Q: The target is a nonstructural protein from Microviridae sp.: MKYVYSVFDKKAGVYCTPFVSHSDATATRDFRQAVNDPSTQVCKYASDFELFCLGAWDEDVGSLQPTASPVFVVNGMSLQEAS

The starting antibody Fv, numbered sequentially along each chain, is: VH: EVQLVESGGGLVQPGGSLRLSCAASGYTFDDKFMHWVRQAPGKGLEWVGMILPFDQYTRFNPNFKDRFTISADTSKNTAYLQMNSLRAEDTAVYYCATNVDYAFTLGYWGQGTLVTVSS VL: DIQMTQSPSSLSASVGDRVTITCKSSQSISYSSGGNTYLAWYQQKPGKAPKLLIYWGDKLQSGVPSRFSGSGSGTDFTLTISSLQPEDFATYYCQQILKAPFTFGQGTKVEIK

Computed backbone of the complex, before any changes:
Amino acid sequence: MKYVYSVFDKKAGVYCTPFVSHSDATATRDFRQAVNDPSTQVCKYASDFELFCLGAWDEDVGSLQPTASPVFVVNGMSLQEAS
Amino acid sequence: EVQLVESGGGLVQPGGSLRLSCAASGYTFDDKFMHWVRQAPGKGLEWVGMILPFDQYTRFNPNFKDRFTISADTSKNTAYLQMNSLRAEDTAVYYCATNVDYAFTLGYWGQGTLVTVSS
Amino acid sequence: DIQMTQSPSSLSASVGDRVTITCKSSQSISYSSGGNTYLAWYQQKPGKAPKLLIYWGDKLQSGVPSRFSGSGSGTDFTLTISSLQPEDFATYYCQQILKAPFTFGQGTKVEIK
Repeated sequence: MKYVYSVFDKKAGVYCTPFVSHSDATATRDFRQAVNDPSTQVCKYASDFELFCLGAWDEDVGSLQPTASPVFVVNGMSLQEAS
Repeated sequence: EVQLVESGGGLVQPGGSLRLSCAASGYTFDDKFMHWVRQAPGKGLEWVGMILPFDQYTRFNPNFKDRFTISADTSKNTAYLQMNSLRAEDTAVYYCATNVDYAFTLGYWGQGTLVTVSS
Repeated sequence: DIQMTQSPSSLSASVGDRVTITCKSSQSISYSSGGNTYLAWYQQKPGKAPKLLIYWGDKLQSGVPSRFSGSGSGTDFTLTISSLQPEDFATYYCQQILKAPFTFGQGTKVEIK
């Protein structure tokens, strides 16, 4: 069982392209890496970006099981080591 | 049921060291940030720092970064606060707390452990 | 660092009174649309750990009585107790959760007359 995540851009009012990850922790690690990479918009505007879980991905049967609404995981600013 | 139990508090002399433990149960320890928060007698709450046990990622209140370290042992579901070069002003109740409900809000707290720094 | 300032530092009120406690941040911790308010409110009784009351500025934590509510935006936030009860004697703290260090307000002590 894996999970589907997306980064919400609060300024644009849209969710970025979703991605699959094993858990909130692995998705958070990937998001944290982007937030601290100076070449990314997520790093430049960390307070505008929030990580959400959108649902489960059952890779054994090819089933996508979305949540009723996106579930908040973590905000970008909280993971940024230098502003 | 989420439970957090702090231990390791006690009396220590100025300049000494002490290691606090926070044993966690009832949730996936690796996936959630564990926070340390302290409260000096008669004073307010002060955020000390946090760790994500999955990869040992830590953040600290700058007031403590050179004297305190935070670690976690995922095989024991236990977080640690190592305090070195203790001063009288570090006398406080130390709490661990976690954000199990998908926010950096601290929904679950331990009972706290008292650290007294006195000569 | 984001500084959090609570007022008043203490207050006395009677059972049944409406009580308000304010919290001001040194910079904005909310968005006017599409985002969370990065503020939590805690209650602490003497000798006990803090208890979460309100998260994301206005969301009531499970098991918390509905007489508690949070409001505000930008830099100005309010915790309201609509009808004060004897068990509400405590100290109340706000906390910003936007960026580390995740600072608390100084606390507001509520005493029942």

A: All structures and binding changes here are computed predictions, not observations.

Q: I only want variants that improve binding. Does VH F33Y with VH Y57A qualify?

A: It doesn't; predicted binding drops. VH F33 rests on target L79, while VH Y57 lies against target R32 and E81 and hydrogen-bonds to the L79 backbone. Alanine cannot span that surface, but the variant has no reliable pose, and either replacement could be responsible.

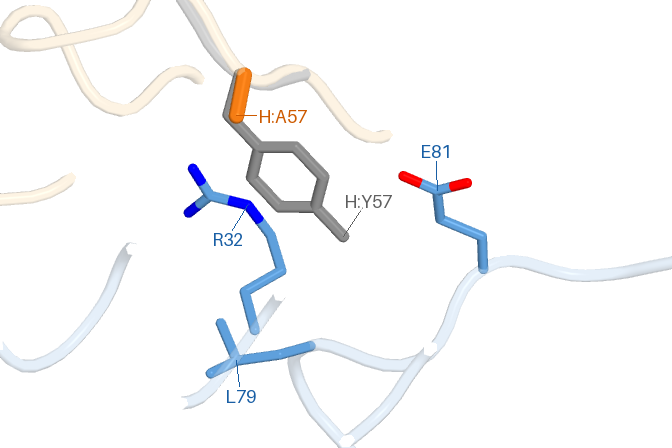
VH Y57A beside target R32, L79 and E81, with the old side chain gray, the new one orange and the target blue. Dashes in these pictures mark polar contacts in a single prediction; the description keeps to bonds found in a majority of the models.

Q: Does VH D55T compromise recognition?

A: Yes, predicted recognition suffers. VH D55 forms a salt bridge with target R32. The variant's placement is uncertain, but neutral threonine plausibly costs that charge pairing.

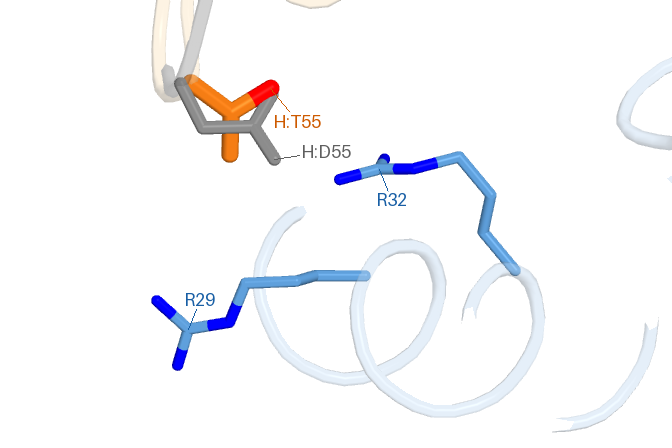
VH D55T laid onto the earlier design's pose, near target R29 and R32.

Q: Is VH D31H expected to keep, gain or lose binding?

A: It is likely to lose binding. VH D31 only grazes target S23 and A25, and no dependable pose emerges with histidine. Such light contacts don't explain the loss, though a ring may fit poorly here.

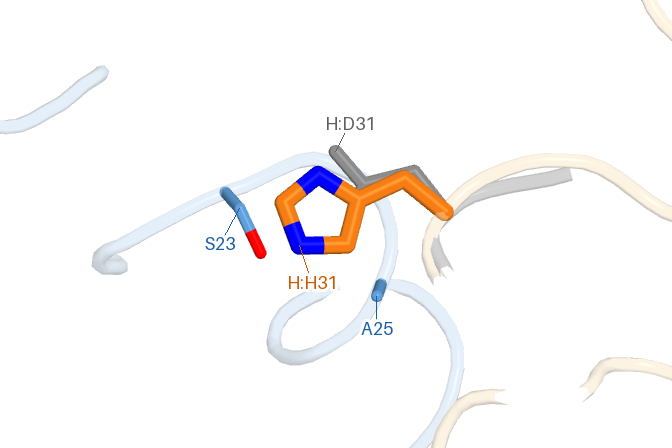
VH D31H near target S23 and A25.

Q: With VH F54I and VH D55F, does the binder hold on any differently?

A: Yes, its predicted hold weakens. VH F54 covers target A25, T26 and R29, next to the VH D55 salt bridge. The variant cannot be placed confidently; losing the flat ring, the charge or both may be why.

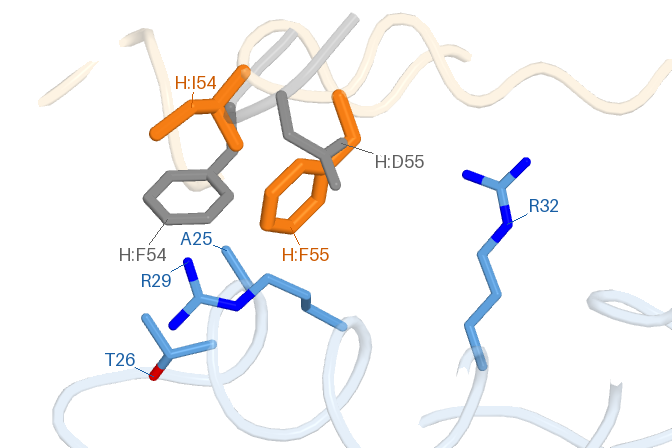
VH F54I and D55F with target A25, T26, R29 and R32.

Q: Does VH F104N qualify as an improvement?

A: It qualifies; predicted binding rises, and this becomes the current lead. Phenylalanine presses against target V74 and S78, whereas asparagine just brushes target N75 and S78. A smaller polar group may suit those polar neighbors, though the contacts alone don't explain the gain.

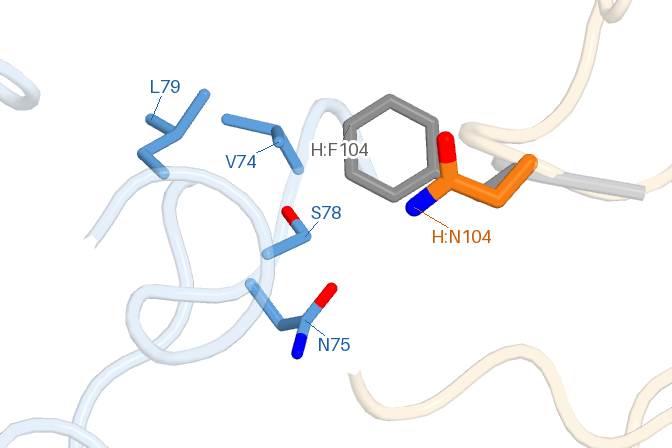
VH F104N among target V74, N75, S78 and L79.

Q: Do VH D31S and VL Y38H compromise recognition?

A: Yes, severely, in the prediction. In the current lead, VH D31 sits against target D24, and VL Y38 hydrogen-bonds to target K10 and E50 while leaning on N75. The shorter histidine may miss those partners, but the pose is unresolved and neither replacement is isolated.

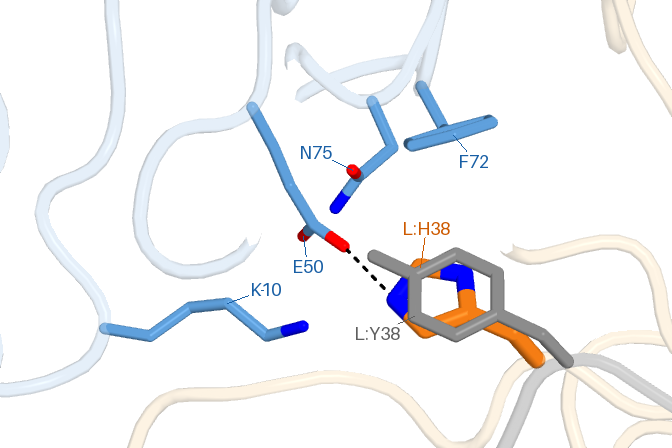
VL Y38H with target K10, E50, F72 and N75.

Q: Should VL Y38N with VL K99Q keep, gain or lose binding?

A: It is likely to lose a great deal. VL K99 lies along target M77, and asparagine lacks the ring and reach of VL Y38. No trustworthy pose results. Both variants lacking this tyrosine fare badly, suggesting it matters, although each carries another replacement.

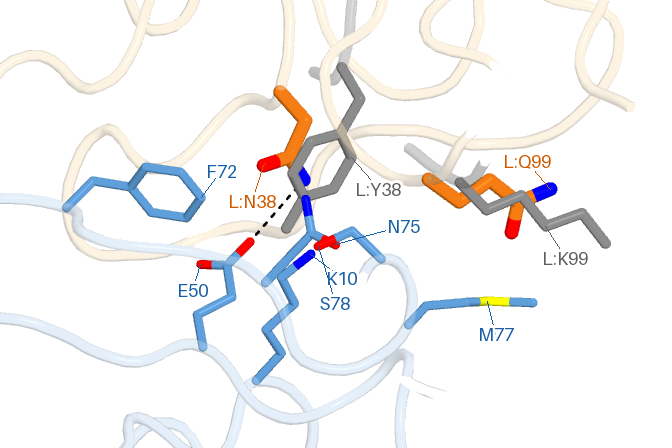
VL Y38N and K99Q with target K10, E50, F72, N75, M77 and S78.

Q: If we swap in VH L52T and VL L98T, does the hold change?

A: Yes, the modelled hold is far weaker. VH L52 nestles against target T28. VL L98 contacts target M77, and its backbone hydrogen-bonds to target N75 and the S78 backbone. Threonine offers less nonpolar surface and might disturb that backbone pairing, but the variant's pose is unclear.

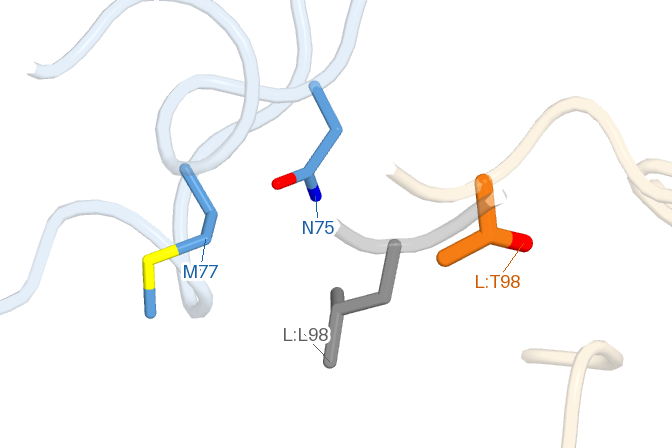
VL L98T beside target N75 and M77.

Q: Does VH Y57F with VL Y31K make the cut?

A: It doesn't; computed binding falls. VH F57 rests on target R32 and L79 but, lacking the hydroxyl, loses tyrosine's hydrogen bonds to E81 and the L79 backbone. VL Y31 lies against target K10 and hydrogen-bonds to D48, whereas lysine merely skims target K11. VH R59 also shifts a hydrogen bond from the target's S78 backbone to that of L79. Lost polar contacts at either replaced position could explain the drop.

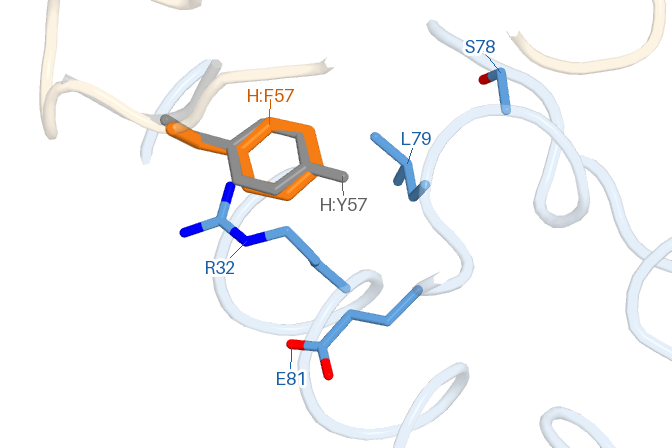
VH Y57F with target R32, S78, L79 and E81.

Q: Is recognition compromised by VH D55A with VL W56Q?

A: Yes, predicted recognition is much worse. Alanine cannot pair with target R32, and glutamine removes the VL W56 ring that meets target F72. Both losses plausibly hurt, though there is no reliable pose to inspect.

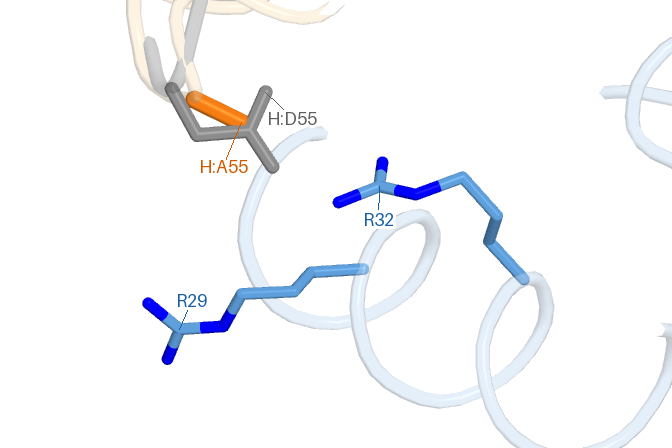
VH D55A laid onto the earlier design's pose, near target R29 and R32.

Q: Would VH L52F with VH N104S keep, gain or lose binding?

A: It is expected to lose binding heavily, and its placement is uncertain. Phenylalanine may crowd target T28, where leucine fits, and serine may fall short of target N75 and S78, which asparagine touches lightly. Their effects can't be separated.

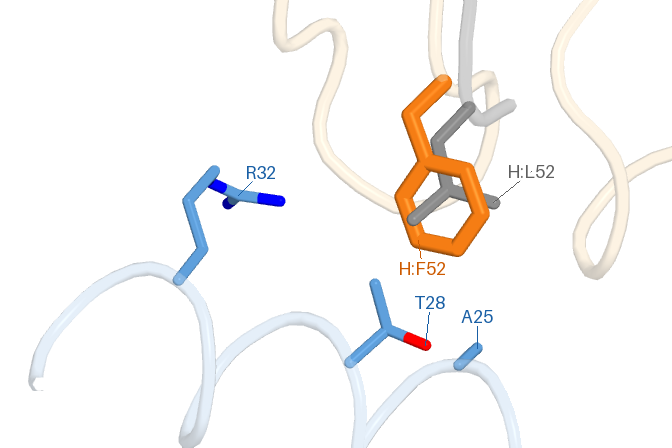
VH L52F near target A25, T28 and R32.

Q: Do VH Y57W and VH V100N alter the binder's hold?

A: Yes, it is predicted to hold better, making this the current lead. Tryptophan spreads across target R32, L79 and E81 and keeps a hydrogen bond to E81. The bond to the L79 backbone goes, as does a salt bridge between VH K32 and target D24. VH position 100 has no consistent contact before or after. The broader ring is a plausible cause, but the credit belongs to the pair.

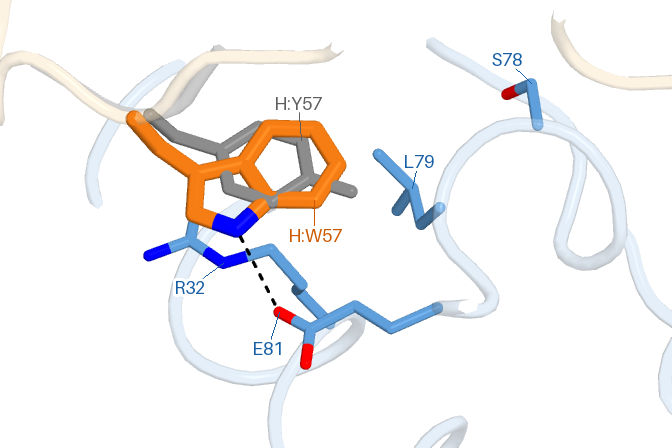
VH Y57W with target R32, S78, L79 and E81.

Q: Does VH A103S with VL G35R count as an improvement?

A: It does; predicted binding rises, and both join the current lead. Alanine and serine alike graze target F72, and neither residue at VL position 35 makes a lasting contact at this step. The contacts leave the gain unexplained.

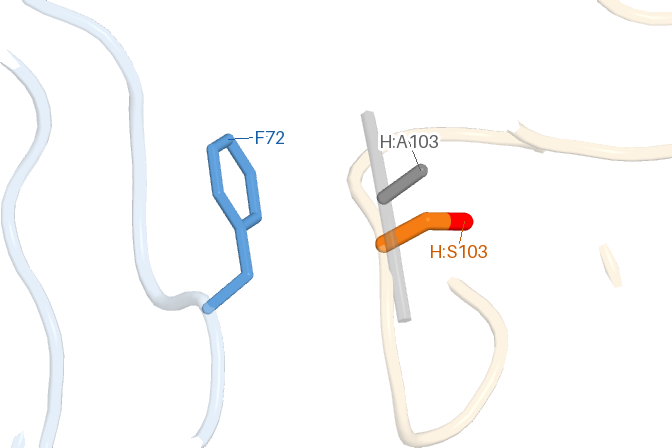
VH A103S beside target F72.

Q: Do VH T105S and VL Q61E impair recognition?

A: No, predicted recognition improves, so both enter the current lead. Neither position consistently touches the target, before or after, so any effect is presumably indirect.

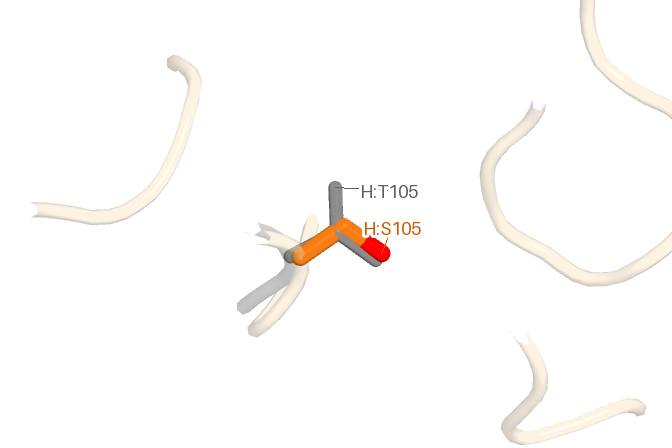
VH T105S, with no target residue close enough to draw.

Q: Is VH D31Y likely to keep, gain or lose binding?

A: It is likely to lose a lot. In the current lead, VH D31 sits against target D24 and hydrogen-bonds to S23 and the A25 backbone. Tyrosine rests on S23 and A25 without those bonds. Elsewhere, VL Y31 trades its hydrogen bond to target D48 for contact with S47, including a backbone hydrogen bond. Together with the histidine result, this suggests a compact hydrogen-bond acceptor suits the spot better than a ring.

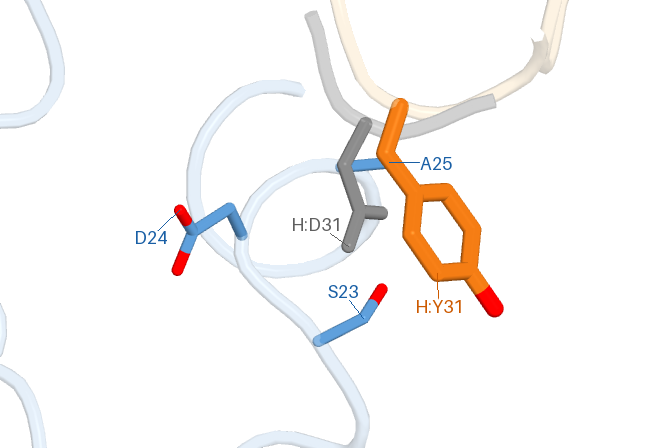
VH D31Y with target S23, D24 and A25.

Q: Which design is best overall?

A: The one carrying VH Y57W, V100N, A103S, F104N and T105S with VL G35R and Q61E. It is predicted to bind far better than the start, with a confidently modelled interface: VH: EVQLVESGGGLVQPGGSLRLSCAASGYTFDDKFMHWVRQAPGKGLEWVGMILPFDQWTRFNPNFKDRFTISADTSKNTAYLQMNSLRAEDTAVYYCATNNDYSNSLGYWGQGTLVTVSS VL: DIQMTQSPSSLSASVGDRVTITCKSSQSISYSSGRNTYLAWYQQKPGKAPKLLIYWGDKLESGVPSRFSGSGSGTDFTLTISSLQPEDFATYYCQQILKAPFTFGQGTKVEIK

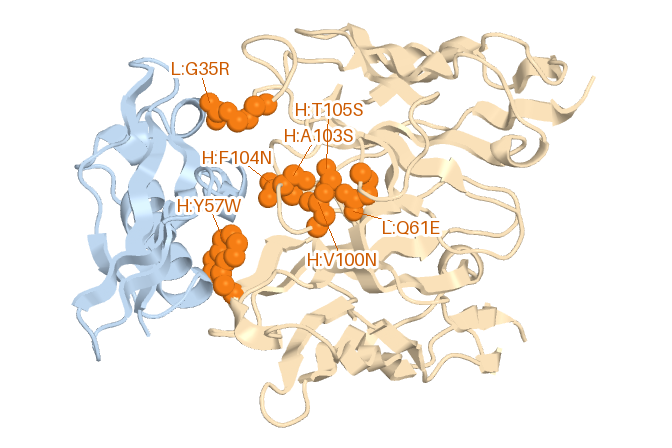
The final complex, with the target pale blue, the binder pale orange and side chains that differ from the start as orange spheres.

Q: What does this target want from a binder?

A: Along the target's D24–R32 stretch, the predictions favor aspartate at VH 31 for hydrogen bonding, aspartate at VH 55 to pair with R32, and nonpolar packing from VH L52 and F54. Around target L79 and E81, they favor a broad, hydrogen-bonding ring at VH 57, supported by VH F33 and by VH R59's bonds to the target backbone.

They also favor keeping VL Y31 and Y38 for target K10, D48 and E50, VL W56 for target F72, and VL L98, K99 and F102 along target M77 and S78. Asparagine is preferred to phenylalanine at VH 104, and in the final model it contacts target F72 and hydrogen-bonds to N75. That model also shows VL R35 against target F8 and salt-bridged to E50, contacts not evident when it was introduced.

The predictions argue against rings at VH 31 and against neutralizing VH 55. More tentatively, since those replacements come in pairs, they disfavor shortening VL Y38 or W56 and replacing the leucines at VH 52 and VL 98.